Designing a minibinder against a pyridoxamine 5'-phosphate oxidase domain protein

The target is a pyridoxamine 5'-phosphate oxidase N-terminal domain-containing protein from Micrococcales; the sequence used here may cover just one domain.

Target sequence: MSDLLALGDVHFILLTTYRKNGEGVGTPVWVARDGDSLVVFTPSGTAKLKRLRHTSRVEVVECGRRGKVADGAVPVQATASIETDQGSVENVAALLKAKYGLEFRLFMAVESVASFVRRKPKAPRVAIRITAA

Starting minibinder, 74 residues: MIFKYISEYAELYIDKADDGDYYVNLYPYFGMGYDDFYYTFEFKKKSDAKALAKFLAALFKAELDDEDFDIIEE

Computed backbone of the complex, before any changes:
Amino acid sequence: MSDLLALGDVHFILLTTYRKNGEGVGTPVWVARDGDSLVVFTPSGTAKLKRLRHTSRVEVVECGRRGKVADGAVPVQATASIETDQGSVENVAALLKAKYGLEFRLFMAVESVASFVRRKPKAPRVAIRITAA
Amino acid sequence: MIFKYISEYAELYIDKADDGDYYVNLYPYFGMGYDDFYYTFEFKKKSDAKALAKFLAALFKAELDDEDFDIIEE
């Protein structure tokens, strides 16, 4: 199993996307393995999607819930693609629900309550597929 | 005044703002791609804020001190 695909088993990865000036911005995300890829979710309209439209190059590394990376960890270089079709989004949702169980259900519940209280619709979710560089 | 409760699953902040409203703020550690997950719930009544805060603390296993609500003014 490649170093990239082994990351499909960790609780969080730090997904680094790059600004035009080369500056990296890391986001801790849930991750699942889908064949030879990793898949993650993000809401539409997030800055990481704008960065990915500029460049598909990413780095991924295991991190804690708040994005802390162990000393000496070596990031894996990868390529990310954006998937917006309903089938891809539903597939990633199923993979994340299977992996994260109650945590995923709690997320969905909190999002529903927050959307209702704020009187705002939820942002549509976008899948990101991460493959070897 | 801000009271902060942390667990391995979330951070919970309870505050009364200068506008007189009570705030329950939740930072769950979900990996759904937001740069910073932050949910704010605003209440006119202290009892409603306390009820939600106790529920969220139990749900996310944060240790909440009920006596902190006695310090927050009506």

The site on the target takes in strand residues around Pro28 and Phe41, loops bearing Trp30, Arg65 and Arg66, and helical stretches around Lys48 and from Leu102 to Arg118. All structures and effects on binding described here are computed estimates, untested at the bench.

Each mutant is built from and compared with the best design so far, called the reference. Mutations are always in the binder. The first reference is the starting design, which cannot be placed reliably on the target.

1. Modeling places Glu8Asp with Met32Ser below the reference. Both mutations lie in loops: one shortens an acidic side chain, and the other trades a long, flexible hydrophobic one for a small hydroxyl-bearing one. Neither design has a dependable pose, so contacts cannot explain the loss. The pair is dropped.

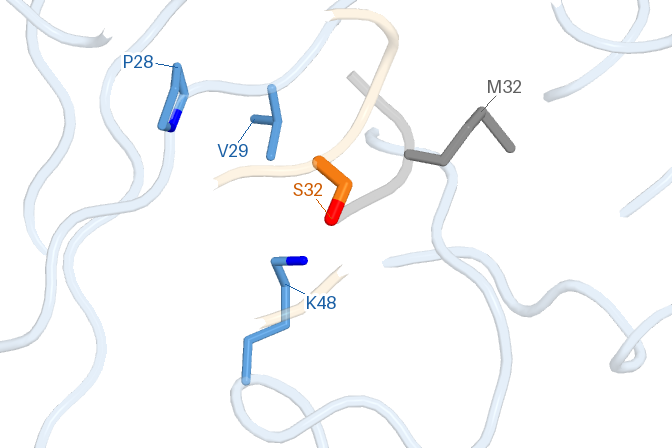
Met32Ser near target Pro28, Val29 and Lys48, with the old binder overlaid on the new pose, the old side chain gray, the new one orange and target residues blue. In every panel, a dashed line is a polar contact in that particular model; the text goes by what most predictions agree on, which may be fewer bonds.

2. Between Glu8Leu with Gly33Tyr and the reference, the predicted advantage goes to the reference, which stays. One loop position loses its charge, while the other gains a large ring. Glycine permits backbone turns that tyrosine resists, a possible cost, but the binding geometry remains uncertain.

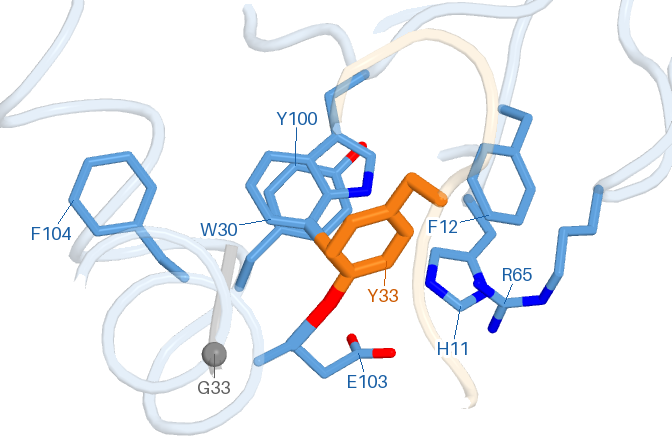
Gly33Tyr near target Phe12, Trp30 and Arg65, with the old binder overlaid on the new pose.

3. Glu11Asp with Tyr39Ser, both in strands, is computed to be about equivalent to the reference. This mutant does take a definite pose: Asp11 forms a salt bridge with target Arg66, while the small Ser39 only grazes target Ala114 and Arg118. A clearer pose need not mean a better ranking, and neither mutation is kept.

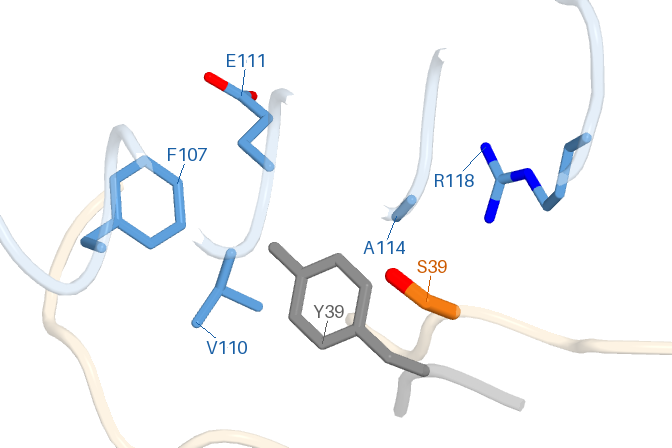
Tyr39Ser beside target Val110, Glu111, Ala114 and Arg118.

4. Should the binder carry Glu8Trp and Leu59Tyr, its affinity is expected to fall. Bulky aromatics replace a loop acid and a leucine in the binder's helix. Either might be hard to accommodate, though there is no trustworthy pose in which to check. Both are discarded.

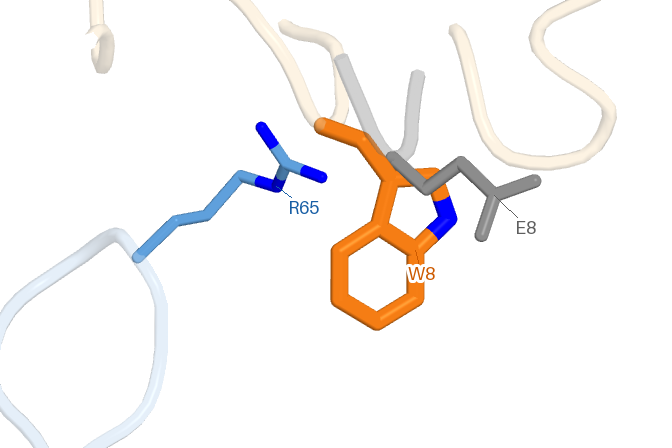
Glu8Trp near target Arg65.

5. Phe30Leu with Phe41Ile is a probable impairment, according to the models. A loop position and a strand position each exchange a flat ring for a smaller, branched hydrophobic side chain. With the binder's placement unresolved, neither can be blamed individually, and the reference stands.

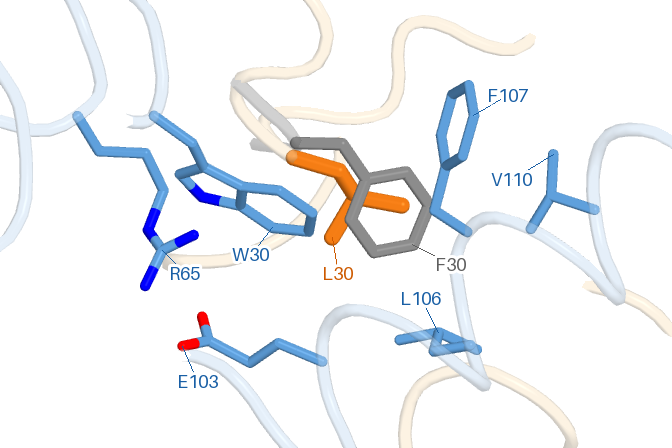
Phe30Leu among target Trp30, Leu106, Phe107 and Val110.

6. With Phe37Tyr and Tyr38Glu applied, predicted binding is roughly maintained. These loop neighbors gain a hydroxyl and a negative charge, respectively, but no contacts can be assigned to either before or after. The pair is not adopted.

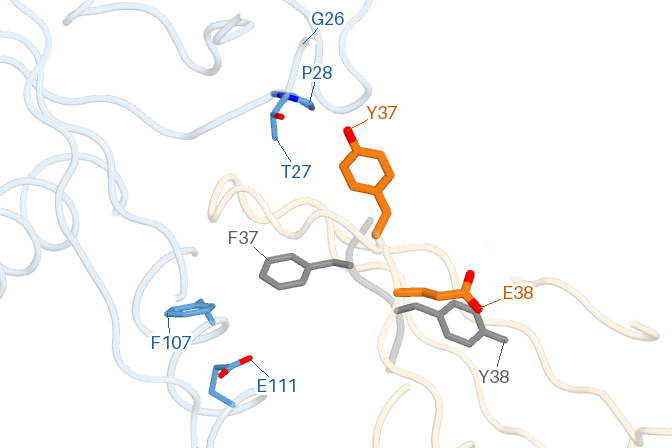
Phe37Tyr and Tyr38Glu with target Thr27, Pro28, Phe107 and Glu111.

7. The calculation puts Tyr34Gln with Phe41Lys behind the reference, which is retained. Two aromatics, in a loop and a strand, become flexible polar residues. Lost hydrophobic surface could harm the fold or the interface; the uncertain poses cannot tell us which.

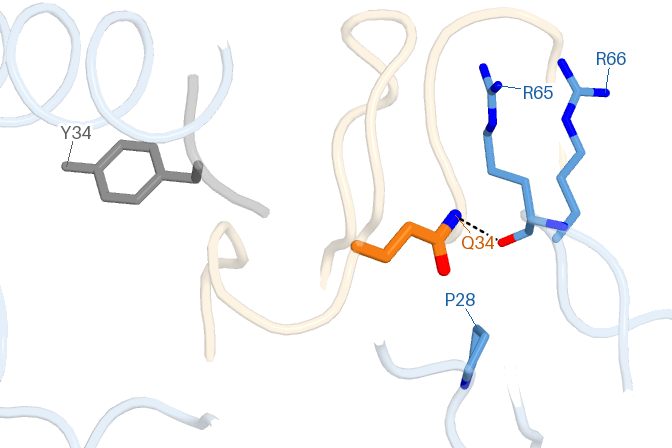
Tyr34Gln near target Pro28, Arg65 and Arg66, with the old binder overlaid on the new pose.

8. Set Tyr29Ala with Tyr39Leu against the reference, and the prediction favors the reference. Loop position 29 shrinks to a methyl group, and strand position 39 loses its ring and hydroxyl. Both changes remove ways to pack and hydrogen-bond, although no specific lost contact can be identified. Neither is kept.

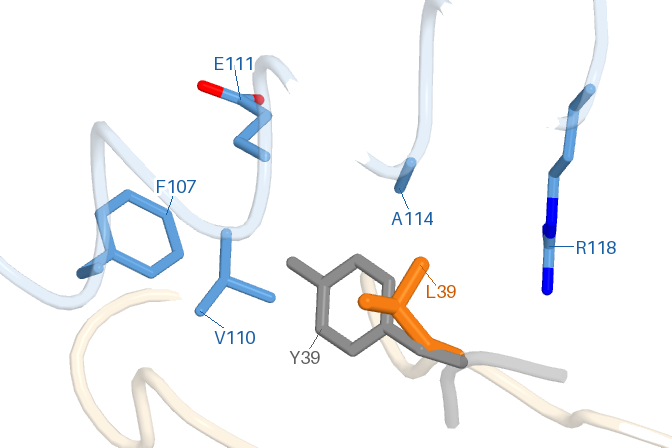
Tyr39Leu beside target Val110, Glu111, Ala114 and Arg118.

9. Met32Gly with Tyr39Phe comes out worse than the reference in the models. The loop loses a whole side chain and gains flexibility, whereas the strand loses only a hydroxyl. Both mutants that shrink Met32 have lost ground, hinting that its bulk matters, but each has a second mutation and an unsettled pose. The starting design remains the reference.

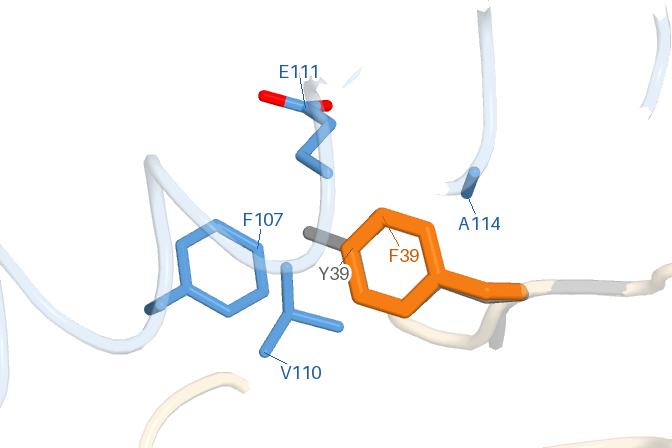
Tyr39Phe near target Phe107, Val110, Glu111 and Ala114, with the old binder overlaid on the new pose.

10. If the binder carries Phe30Leu and Asp36Glu, its affinity is predicted to rise. A well-defined pose emerges, with both loop residues engaged. Leu30 nestles against the target's hydrophobic Trp30, Leu106 and Phe107. Glu36 lies against target Thr27, Ala47 and Lys48, hydrogen-bonds to the Lys48 backbone, and forms salt bridges with Lys48 and Arg51. Its extra methylene plausibly brings the carboxylate within reach of those positive charges. Phe30Leu also appeared in the weaker mutant 5, so its partner matters, and the credit goes to the pair. This mutant becomes the reference.

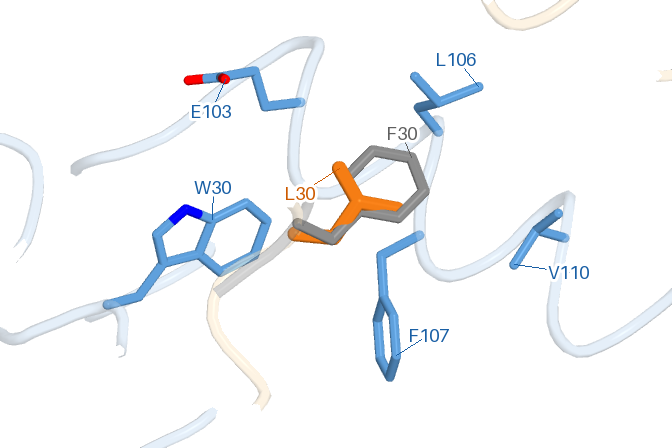
Phe30Leu with target Trp30, Glu103, Leu106 and Phe107.

11. For Met32Phe with Glu36Asn, the models point to a probable large impairment. In the reference, loop residue Met32 fits among target Trp30, Phe41, Pro43 and Phe107, and its backbone hydrogen-bonds to target Lys48. The mutant no longer has a reliable pose. A rigid ring may not fit where methionine can bend, and neutral Asn36 cannot replace the salt bridges of Glu36. Both mutations are rejected.

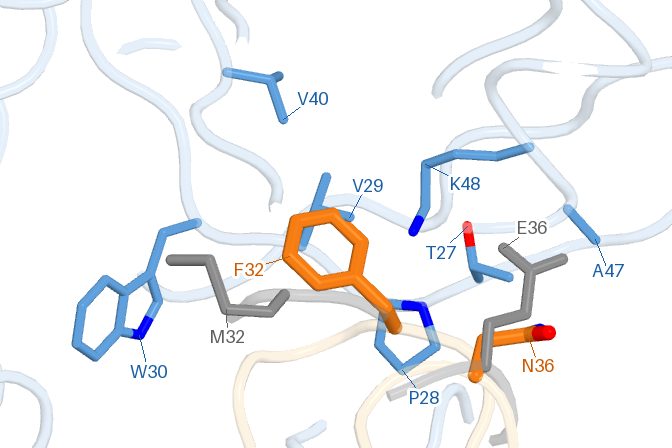
Met32Phe and Glu36Asn near target Pro28, Trp30, Ala47 and Lys48, with the mutant overlaid on the earlier pose.

12. With Leu26Ile and Leu52Ile in place, modeled binding is reduced. In the reference, strand residue Leu26 just brushes target Val110, and helix residue Leu52 brushes target Val113 and Val117. Such light contacts hardly explain why the mutant's pose becomes uncertain. Isoleucine branches closer to the backbone and might disturb the binder's own packing. Both leucines stay.

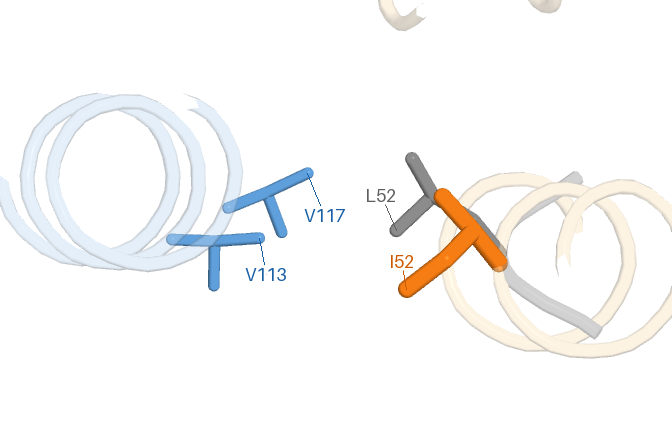
Leu52Ile beside target Val113 and Val117.

13. Modeling places Glu11Asp with Glu63Phe far above the reference. Strand position 11 makes a salt bridge to target Arg66 with either acid. In the binder's helix, Glu63 had no lasting target contact, whereas Phe63 rests on target Arg105 and Leu106; a ring suits both leucine and the hydrocarbon stem of arginine. Elsewhere, binder Tyr9 gains contact with target Arg65, and binder Leu64 with target Glu103 and Leu106, while binder Phe43 leaves target Val117. The new packing suggests that Phe63 contributes much of the gain, though it is not tested alone. Both mutations enter the new reference.

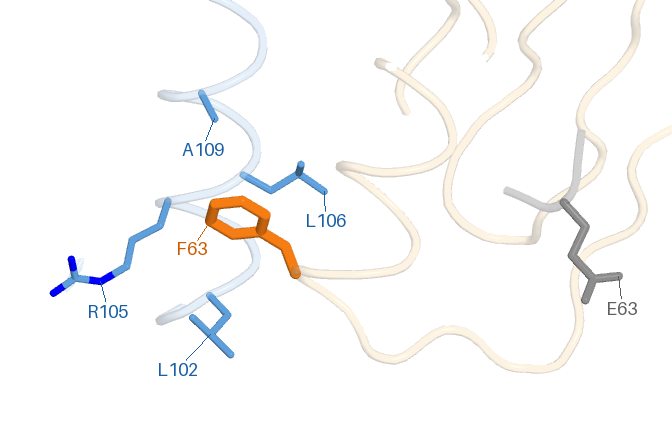
Glu63Phe near target Leu102, Arg105, Leu106 and Ala109, with the old binder overlaid on the new pose.

14. Met32Gln with Ile71Val versus the reference is a predicted tie. Gln32 keeps the packing against target Pro43 and Phe107 and the backbone bond to Lys48. It gives up packing on target Trp30 and Phe41 but hydrogen-bonds to the latter's backbone, perhaps an even trade for a side chain of similar length. Strand position 71 makes no regular target contact in either form. The reference is unchanged.

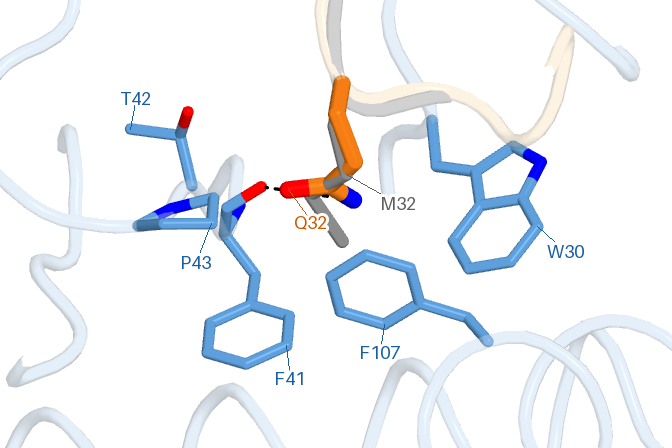
Met32Gln among target Trp30, Phe41, Pro43 and Phe107.

15. Met32Gln with Leu64Met registers as about equal to the reference in the calculation. Gln32 again holds target Pro43, Phe107 and Lys48, this time without the bond to target Phe41. In the helix, Met64 covers target Glu103 and Leu106 as leucine did, consistent with a conservative hydrophobic swap. Binder Glu8 gains a salt bridge to target Arg65, with no net benefit. The pair is set aside.

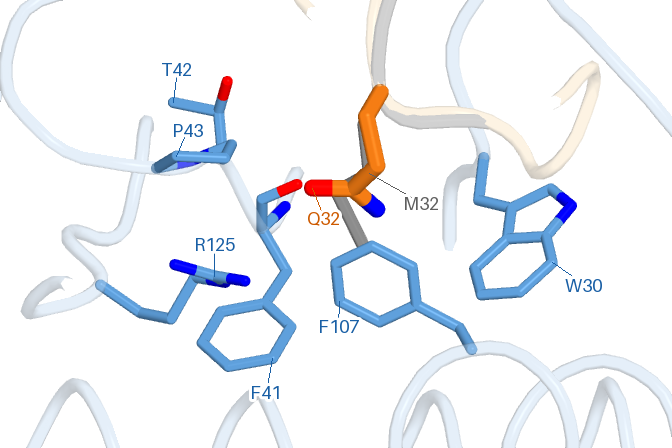
Met32Gln with target Phe41, Pro43, Phe107 and Arg125.

16. Given Phe37Tyr and Asp70Glu, the binder's affinity is expected to hold about steady. Loop residue Phe37 touched only target Pro43; Tyr37 also reaches target Thr46, Phe107 and Glu111, hydrogen-bonding to the last. Strand position 70 remains unengaged. The added contacts may merely repay the cost of stripping water from polar groups. Neither mutation is carried forward.

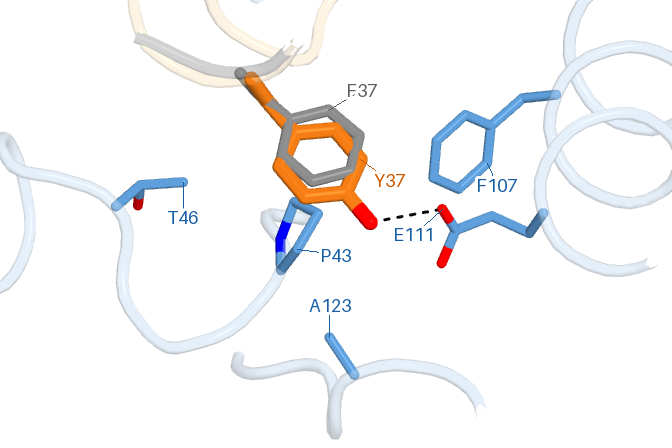
Phe37Tyr among target Pro43, Thr46, Phe107 and Glu111.

17. Met32Gln with Asp66Leu is modeled as a probable wash. Of methionine's contacts, Gln32 now retains only target Phe107, adding a hydrogen bond to target Arg125. Loop position 66 has no consistent target partner before or after. Glutamine's shifting contacts across these mutants suggest that it is tolerated without having one preferred fit. The reference stays.

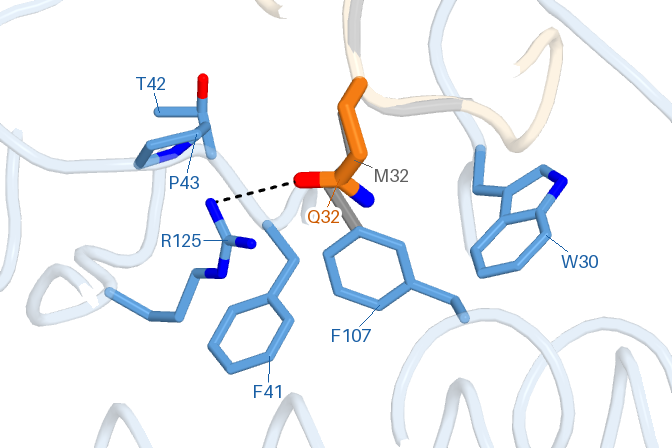
Met32Gln near target Trp30, Pro43, Phe107 and Arg125.

18. With Asp35Asn and Leu52Lys applied, predicted binding is weaker. Loop residue Asp35 only skimmed target Gly26 and Thr27; Asn35 hydrogen-bonds to the Gly26 backbone and packs against Thr27. Lys52 meets target Val117, as Leu52 does in the current reference. Binder Glu36 gains a bond to the target Ala47 backbone and binder Leu64 reaches target Leu102, while binder Phe41 loses target Arg118. That loss, or placing a charge beside hydrophobic valine, may outweigh the gains. The pair is dropped.

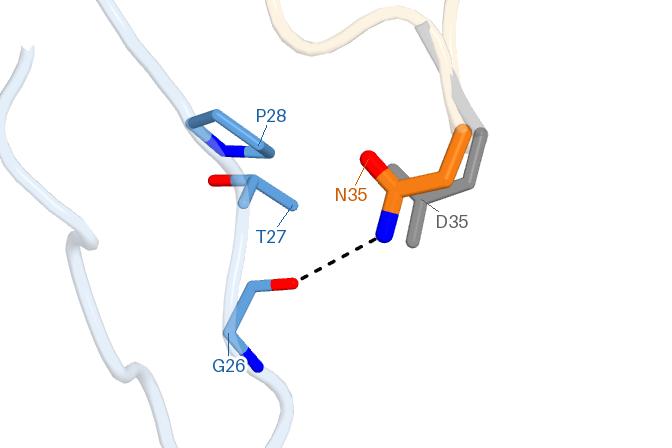
Asp35Asn beside target Gly26, Thr27 and Pro28.

19. The calculation puts Glu8Asp with Phe60Arg far below the reference. Loop residue Glu8 had only glancing contact with target Arg65 and Arg66, but helix residue Phe60 sat against target Leu106 and Val110. The mutant cannot be placed with confidence. A charged arginine on that hydrophobic patch is the likelier cause, although Glu8Asp also featured in the weaker mutant 1 and cannot be cleared. Neither is kept.

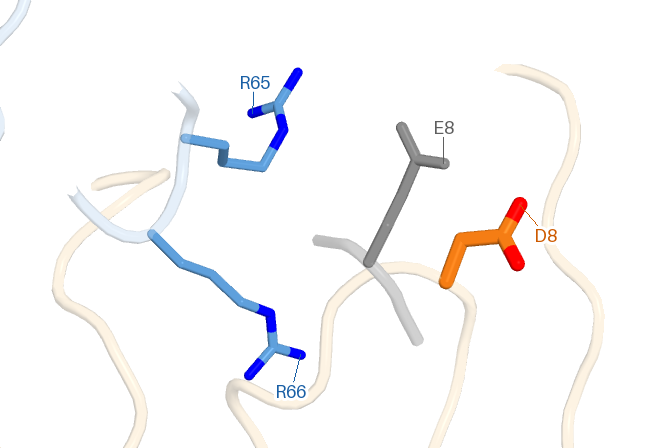
Glu8Asp near target Arg65 and Arg66, with the mutant overlaid on the earlier pose.

The best design overall is mutant 13, which carries Glu11Asp, Phe30Leu, Asp36Glu and Glu63Phe. It is predicted to bind far better than the starting design, through a confidently modeled interface.

Final sequence: MIFKYISEYADLYIDKADDGDYYVNLYPYLGMGYDEFYYTFEFKKKSDAKALAKFLAALFKAFLDDEDFDIIEE

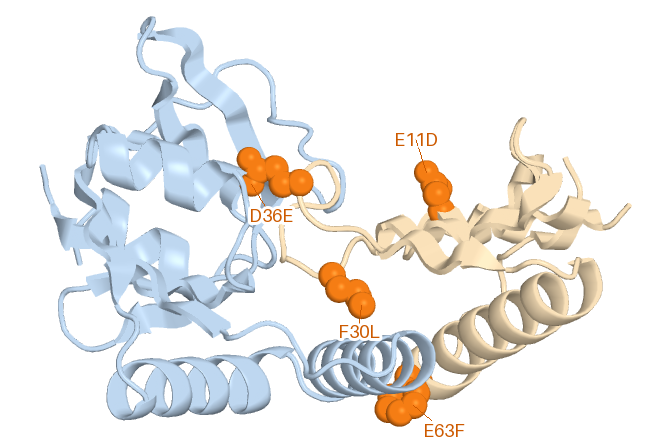
The final complex, with the target pale blue, the binder pale orange and the side chains that differ from the start shown as orange spheres.

What does this target want from a binder? The predictions favor a closely fitted loop across binder positions 29 to 37. Hydrophobic Leu30 and long, flexible Met32 cover the patch around target Trp30 and Phe107, with glutamine tolerated at 32. Binder Gly31 and Gly33 make backbone-to-backbone hydrogen bonds with target Trp30 and Pro28. Acids face the positive charges, binder Glu36 toward target Lys48 and Arg51, and binder Asp11 toward target Arg66. Binder Tyr9, Tyr29 and Tyr34 add aromatic packing around target Arg65 and Arg66.

The predictions also favor broad hydrophobic coverage of the target's helical stretch from Glu103 to Arg118, supplied by binder Tyr39, Phe41, Leu52, Phe55, Leu56, Phe60, Phe63 and Leu64. They argue against positive charges at binder positions 52 and 60, tiny or aromatic side chains at 32, a bulky residue at 33, and loss of the acid at 36. Because every mutation came with a partner, these preferences for individual positions remain inferences.